# Reshaping the interface between a minibinder and NrdR

The starting design is a 63-residue, four-helix minibinder modelled against the transcriptional repressor NrdR.

Target sequence: MRCPKCGATKSSVIDSRQAEEGNTIRRRRECDECQHRFTTYERVEERTLVVVKKDGTREQFSRDKIFNGIIRSAQKRPVSSDEINMVVNRIEQKLRGRNENEIQSEDIGSLVMEELAELDEITYVRFASVYRSFKDVSELESLLQQITQSSKKKKER

Starting binder sequence: RSEFQRFVKEEPGLFLDMLIDLLPEDLKKFRIWYNANKNILSDDELIDAFYQYLKYVYQEKNQ

A model of the two together, with the target as the first chain:
Amino acid sequence: MRCPKCGATKSSVIDSRQAEEGNTIRRRRECDECQHRFTTYERVEERTLVVVKKDGTREQFSRDKIFNGIIRSAQKRPVSSDEINMVVNRIEQKLRGRNENEIQSEDIGSLVMEELAELDEITYVRFASVYRSFKDVSELESLLQQITQSSKKKKER
Amino acid sequence: RSEFQRFVKEEPGLFLDMLIDLLPEDLKKFRIWYNANKNILSDDELIDAFYQYLKYVYQEKNQ
Repeated sequence: MRCPKCGATKSSVIDSRQAEEGNTIRRRRECDECQHRFTTYERVEERTLVVVKKDGTREQFSRDKIFNGIIRSAQKRPVSSDEINMVVNRIEQKLRGRNENEIQSEDIGSLVMEELAELDEITYVRFASVYRSFKDVSELESLLQQITQSSKKKKER
Repeated sequence: RSEFQRFVKEEPGLFLDMLIDLLPEDLKKFRIWYNANKNILSDDELIDAFYQYLKYVYQEKNQ
């Protein structure tokens, strides 16, 4: 690691701490030559993910597109932005855990629906209804029956 | 293919806006009607009835 002040290649780590929800290690360093102190960040190199749309066009994977699709479906629901961020994080981790640089947009939609089914049933049905174009009565029945995991209706909305 | 399914495909944003206005209370009302009629009406008629109900709720809450 080159010192930003003098260009020397030797430095000592004087402090290390987790940052960015454990995804980054922040290190305070001191140059062995000029004693200049500077901060470095270590993170796992992220491969570029490419999303292949149904029409064959390609675009870069975007966390923001997934987040915005979910937050719109979750309007007026007791679902926090932190919970949605955690869903998006899990989806990204699953996608990056594959040994593939290209992913089908359908796979993203399926992962979103899996996560939303656990998060909030009405949000799930809204997202699934748009995604599947409300193909049959089984989706209508799913909407009408609501989430049943807790069976407690403190979350009936 | 029903008119509702065409609507969802062609205007997914408006459809989502209608779903957002559909509260759990509105769903309970339609669920009662649905259960009383699911053995009488066809799937297409049930889906169309839901579409009409969705439009009704949306108009009530946005007027």

Binder helix 1 lies beside target F134. Helix 2 rests F15 and L16 against target V130, while its D17 and D21 form salt bridges with target R72 and K76. Helices 3 and 4 cover a nonpolar stretch that includes target V137, L140 and L144. Throughout, residues numbered above 63 are the target's and the rest are the binder's.

Every structure and every change in binding described here is a computed prediction, not a measurement. Each design is compared with the parent sequence, the best one so far.

## Helices 3 and 4 along the nonpolar stretch

L27A, in helix 3, is predicted to weaken binding. The leucine only grazes target L144, yet with alanine the binder cannot be placed reliably. So light a contact does not explain the result, and L27 stays.

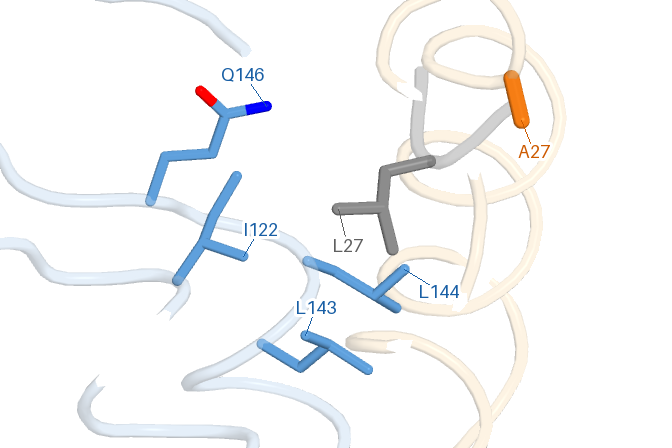
L27A overlaid on the parent's pose, with the old side chain gray, the new one orange and target I122, L143, L144 and Q146 blue. These views use one predicted model apiece and draw its polar contacts as dashes; a bond that most other predictions lack is treated as absent in the text.

R31L+I47F is expected to enhance affinity. Position 31 in helix 3 still touches target L144, now without a charge. In helix 4, I47 reaches only target D136, whereas the phenylalanine also meets F134, V137 and L140. Fuller coverage of this nonpolar surface is a plausible cause, though neither mutation is tested alone. Both enter the parent sequence.

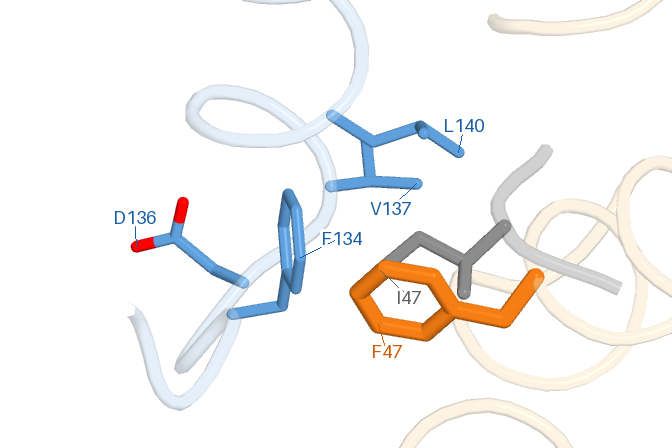
I47F among target F134, D136, V137 and L140.

## Helix 2 and the neighbouring helices

With L16Y, predicted affinity is lower. The leucine, in helix 2, nestles among target R72, S73, R126 and V130. Tyrosine loses S73 and may be too bulky here, even though the binder backbone gains hydrogen bonds to R126.

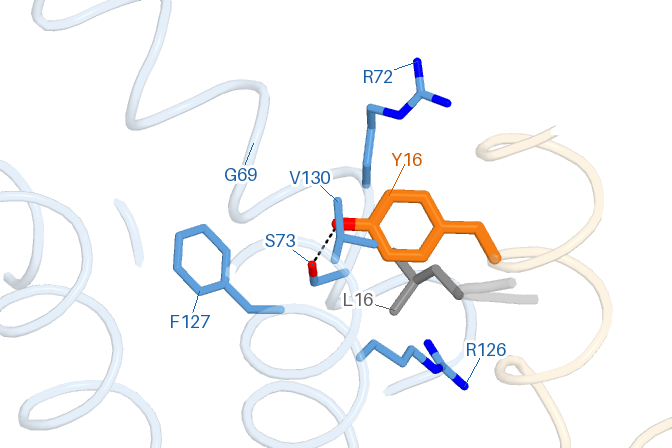
L16Y among target R72, S73, R126 and V130.

F4M+L19Q is expected to hurt binding. Methionine keeps the helix 1 contact with target F134, and glutamine stays against R126 while adding a hydrogen bond to S129. However, binder V8 and F15 lose F134, and F50 loses L144, which suggests that the new bond does not repay the lost nonpolar packing.

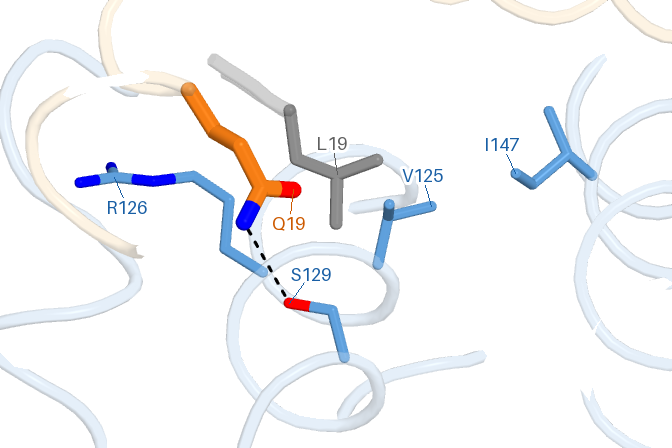
L19Q beside target V125, R126, S129 and I147.

I20A is predicted to strengthen binding. Isoleucine touches target Q75, K76 and R126; alanine retains only Q75, and binder D17 gains a hydrogen bond to that glutamine. A smaller side chain may let helix 2 settle better against this polar patch. A20 is carried forward.

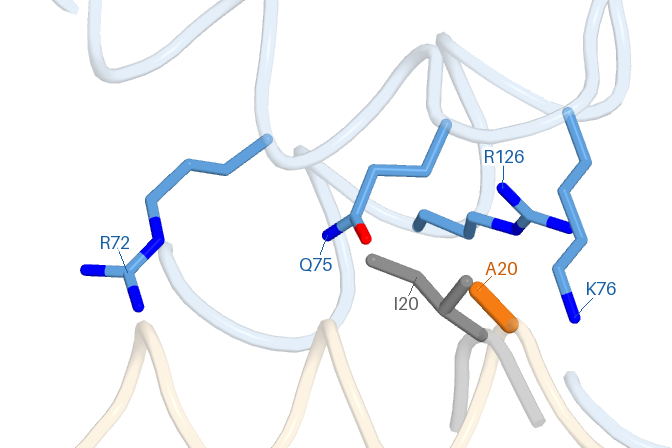
I20A facing target R72, Q75, K76 and R126.

P12K+L31M is predicted to be harmful. Lysine preserves the proline's contact with target V130, while methionine holds L144 but loses Q145. That loss could matter, as could a charge beside the nonpolar valine, and the pair leaves the cause open.

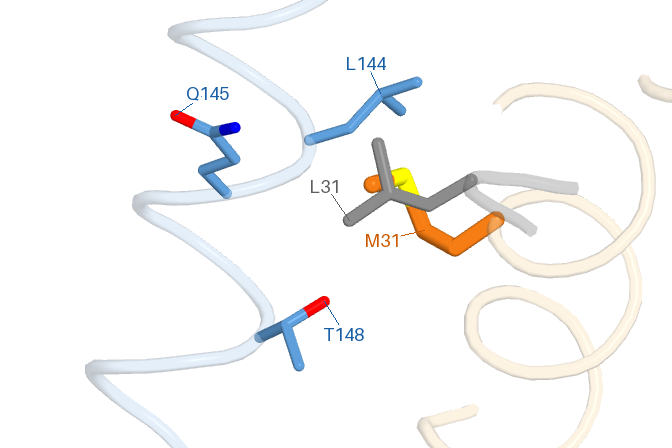
L31M near target L144, Q145 and T148.

## Aromatic side chains across the interface

Y34W+F47N is expected to reduce affinity sharply. In the parent sequence, Y34 leans on target E141 and F47 covers the patch around F134 and L140; the variant has no dependable binding geometry. Trading a broad ring for a small amide probably costs packing, but the larger tryptophan may also fit poorly.

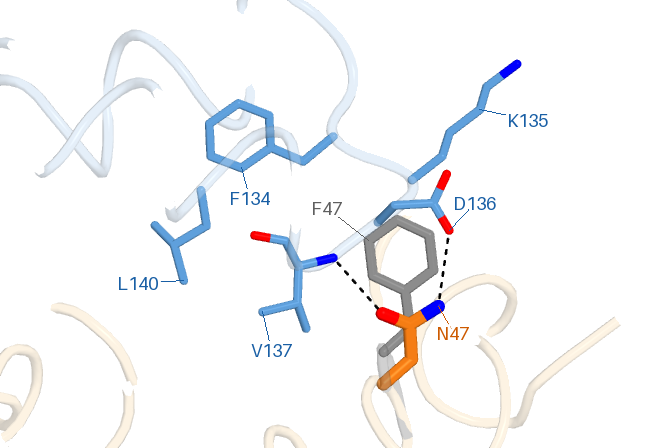
F47N with target F134, D136, V137 and L140.

G13Y is predicted to be harmless, leaving binding about the same. The helix 2 glycine scarcely reaches target R72, whereas tyrosine lies against N68, G69 and R72. Added contact is not automatically a gain, and the parent sequence keeps G13.

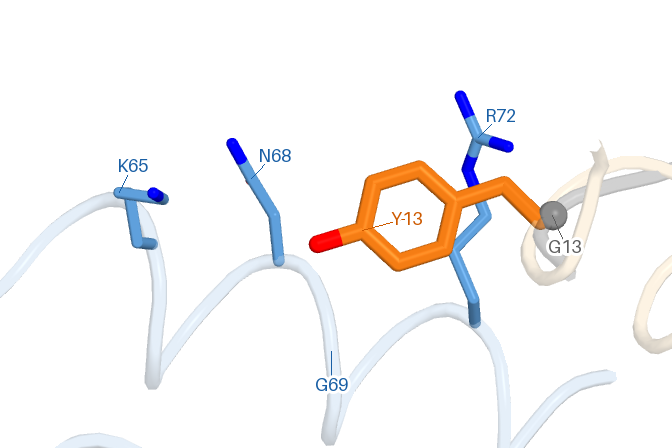
G13Y alongside target K65, N68, G69 and R72.

Predicted affinity is far lower with F15H. The phenylalanine spans target V130 and F134, and with histidine the model finds no convincing placement. A smaller, more polar ring seems a poor partner for these hydrophobic residues.

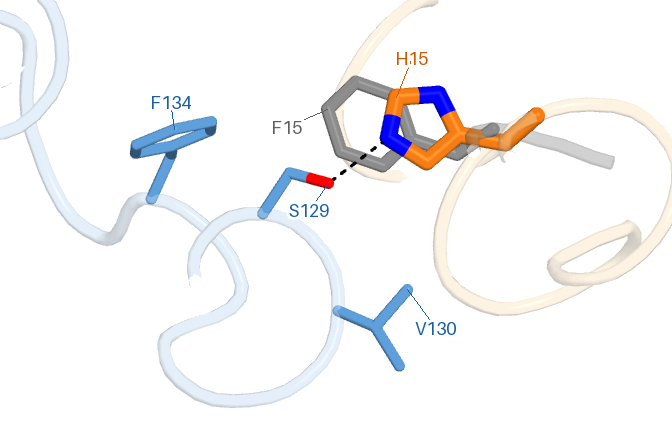
F15H beside target S129, V130 and F134.

F15I+F30Y is predicted to weaken binding greatly. The original rings touch target V130 and F134 from position 15 and L144 from position 30, while the variant's position is uncertain. Being nonpolar may not suffice at 15, although the new hydroxyl at 30 could share the blame.

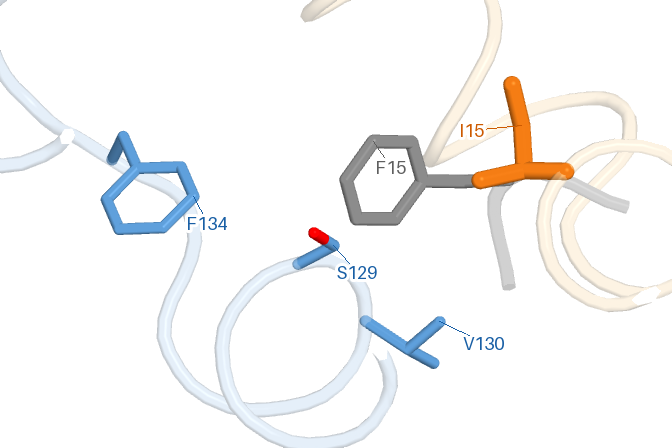
F15I facing target S129, V130 and F134.

F30V is expected to hurt considerably. Phenylalanine rests on target L144, which the shorter valine hardly reaches, and binder A20 loses Q75. The ring's bulk may help seat the binder as a whole.

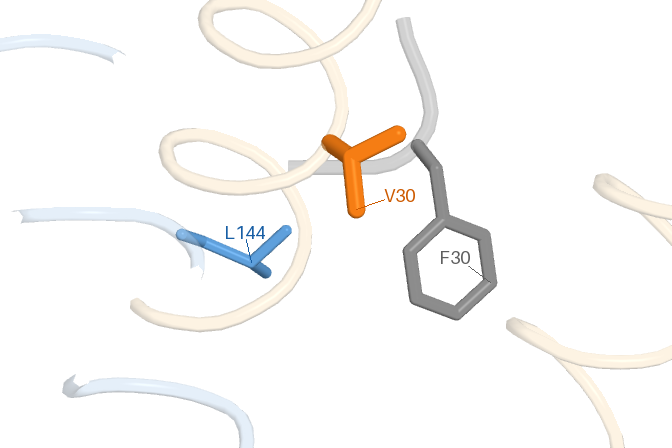
F30V next to target L144.

R1E+Y34F is predicted to be helpful. The terminal arginine only brushes target S133, and glutamate makes no lasting contact. Without its hydroxyl, the ring at 34 keeps target E141 and adds V137, L140 and L144. This nonpolar fit is a likely contributor, though it is not isolated from R1E. Both mutations join the parent sequence.

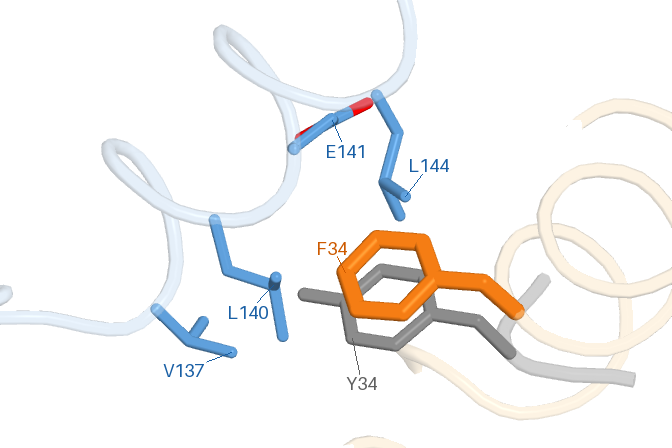
Y34F among target V137, L140, E141 and L144.

## Around target R72, V130 and F134

L16T+F47Y is predicted to be very harmful. Threonine retains target R72 and S73 but gives up the leucine's contacts with R126 and V130. Tyrosine keeps the packing of F47 and adds hydrogen bonds to the target backbone, while binder K9 loses S133 and L31 loses Q145. The shortened side chain at 16 is a reasonable suspect, but either mutation could be responsible.

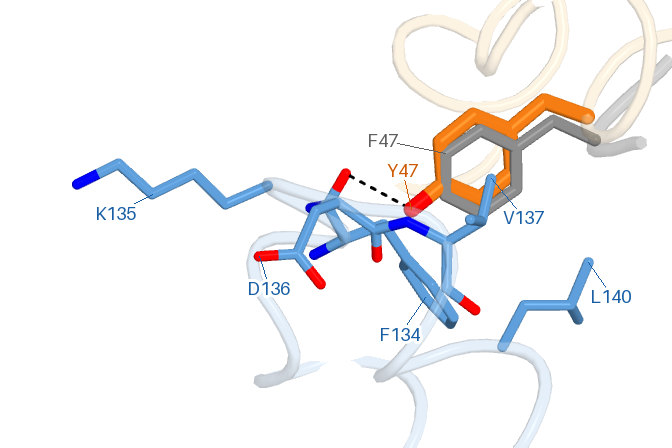
F47Y with target F134, K135, D136, V137 and L140.

For F15M+D17G, predicted affinity is much lower. Methionine merely skims target S129 and V130, losing the ring's contact with F134. Glycine removes the aspartate's salt bridge to R72 and hydrogen bond to Q75, and may also loosen helix 2, whose P12 leaves V130.

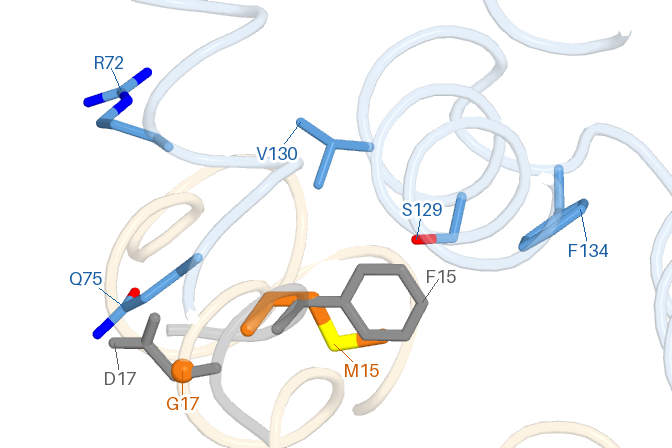
F15M+D17G near target R72, Q75, S129, V130 and F134.

F15N+A20W is expected to hurt badly. No trustworthy arrangement of the complex emerges. Asparagine removes the ring that covers target V130 and F134, and tryptophan adds bulk where alanine touches Q75; either could unseat helix 2.

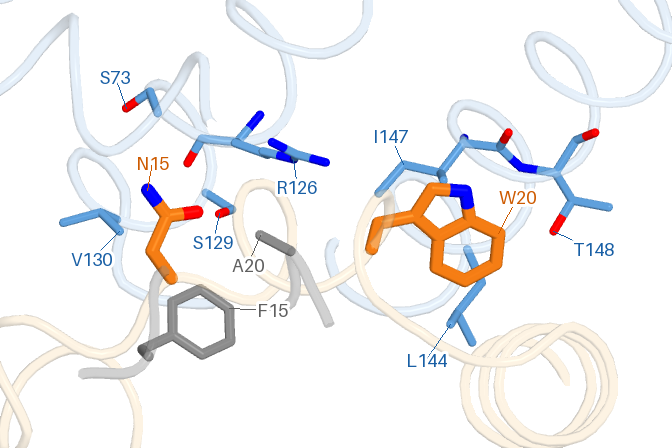
F15N+A20W overlaid on the parent's pose, with target S73, R126, S129, V130 and L144.

L16F is predicted to weaken binding severely. Like tyrosine, phenylalanine keeps target R72, R126 and V130 but loses S73. Binder K9, P12 and L19 also part from S133, V130 and L143, respectively, suggesting that a rigid ring disturbs a site where leucine fits closely.

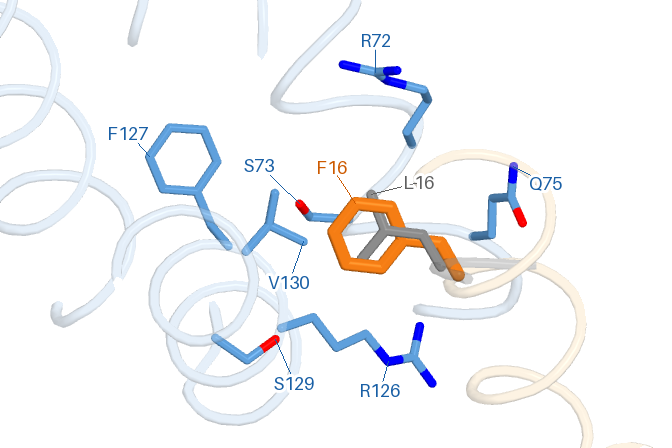
L16F among target R72, S73, R126 and V130.

## Helix 3 and the charged side of helix 2

On the current parent sequence, L27A is expected to help. Here the leucine touches target L144 and I147, and alanine keeps only I147. Binder F34 loses L144, but K28 gains a backbone hydrogen bond to T148, perhaps because helix 3 shifts. Since the same mutation is predicted to hurt the starting design, its effect appears to depend on the surrounding sequence. A27 is kept.

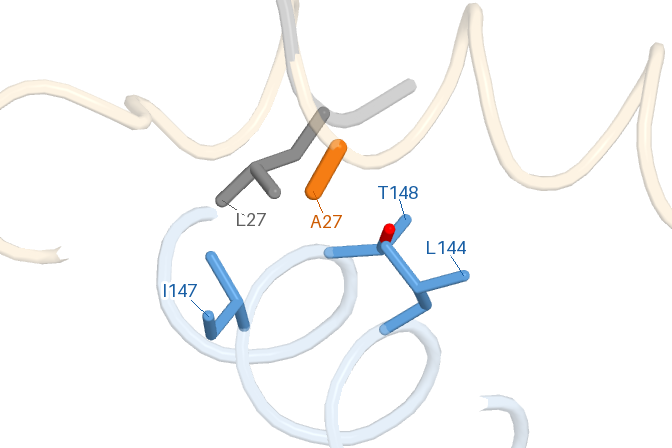
L27A beside target L144, I147 and T148.

F30V, now alongside A27, is expected to reduce affinity. Valine maintains the contact with target L144, while binder A27 gains L144 and L31 gains E141. The contacts therefore do not account for the decline.

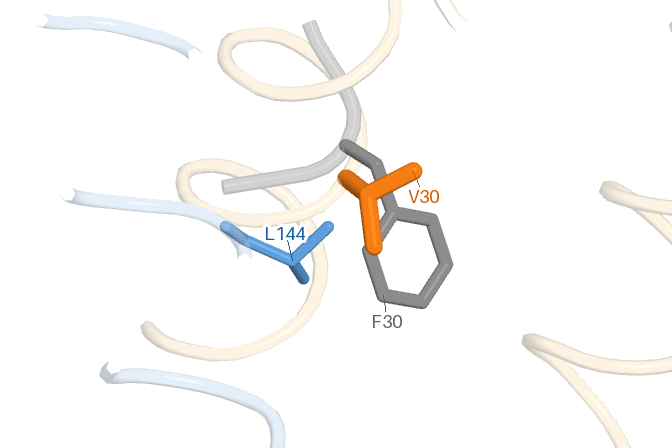
F30V facing target L144.

D17W is predicted to be highly harmful. The aspartate pairs with target R72 and hydrogen-bonds to Q75, whereas the tryptophan design cannot be positioned with confidence. Losing the negative charge opposite the arginine is a likely cause, possibly compounded by bulk.

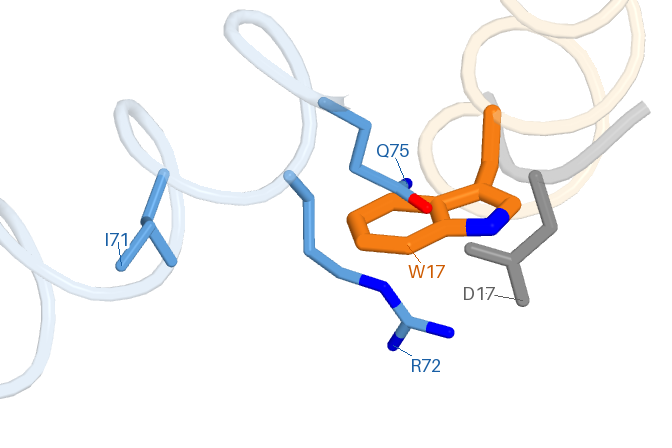
D17W overlaid on the parent's pose, near target I71, R72 and Q75.

## The whole interface

The best design carries R1E+I20A+L27A+R31L+Y34F+I47F. Its predicted affinity is far higher than that of the start, and its interface is modelled with confidence.

Final binder sequence: ESEFQRFVKEEPGLFLDMLADLLPEDAKKFLIWFNANKNILSDDELFDAFYQYLKYVYQEKNQ

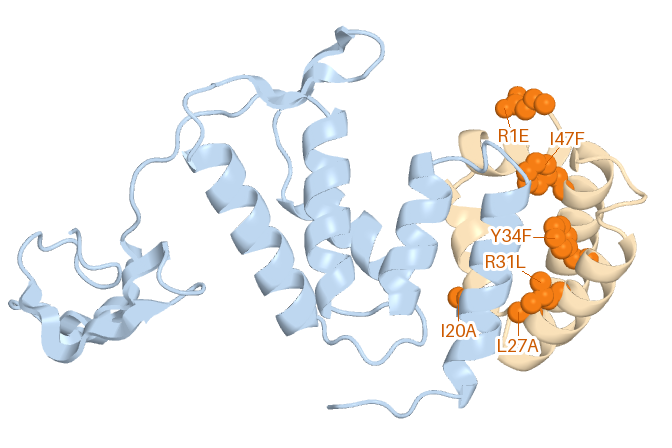
The final complex, with the target pale blue, the binder pale orange and side chains that differ from the start as orange spheres.

Against NrdR, the predictions favor a broad hydrophobic face on the binder: F15 over target V130 and F134, F30 against L144, and leucine at 16 among R72, S73, R126 and V130. They also favor L31, F34 and F47 along the target stretch from F134 to Q145, although each arrives in a paired mutation.

Beside this face, the favored design pairs binder D17 with target R72, and has untested salt bridges from D21 to K76 and from K38 to E141. Alanine suits position 20, and suits 27 only in the later sequence context. The predictions argue against replacing F15, putting a ring at 16, shrinking F30 or giving up the acid at 17.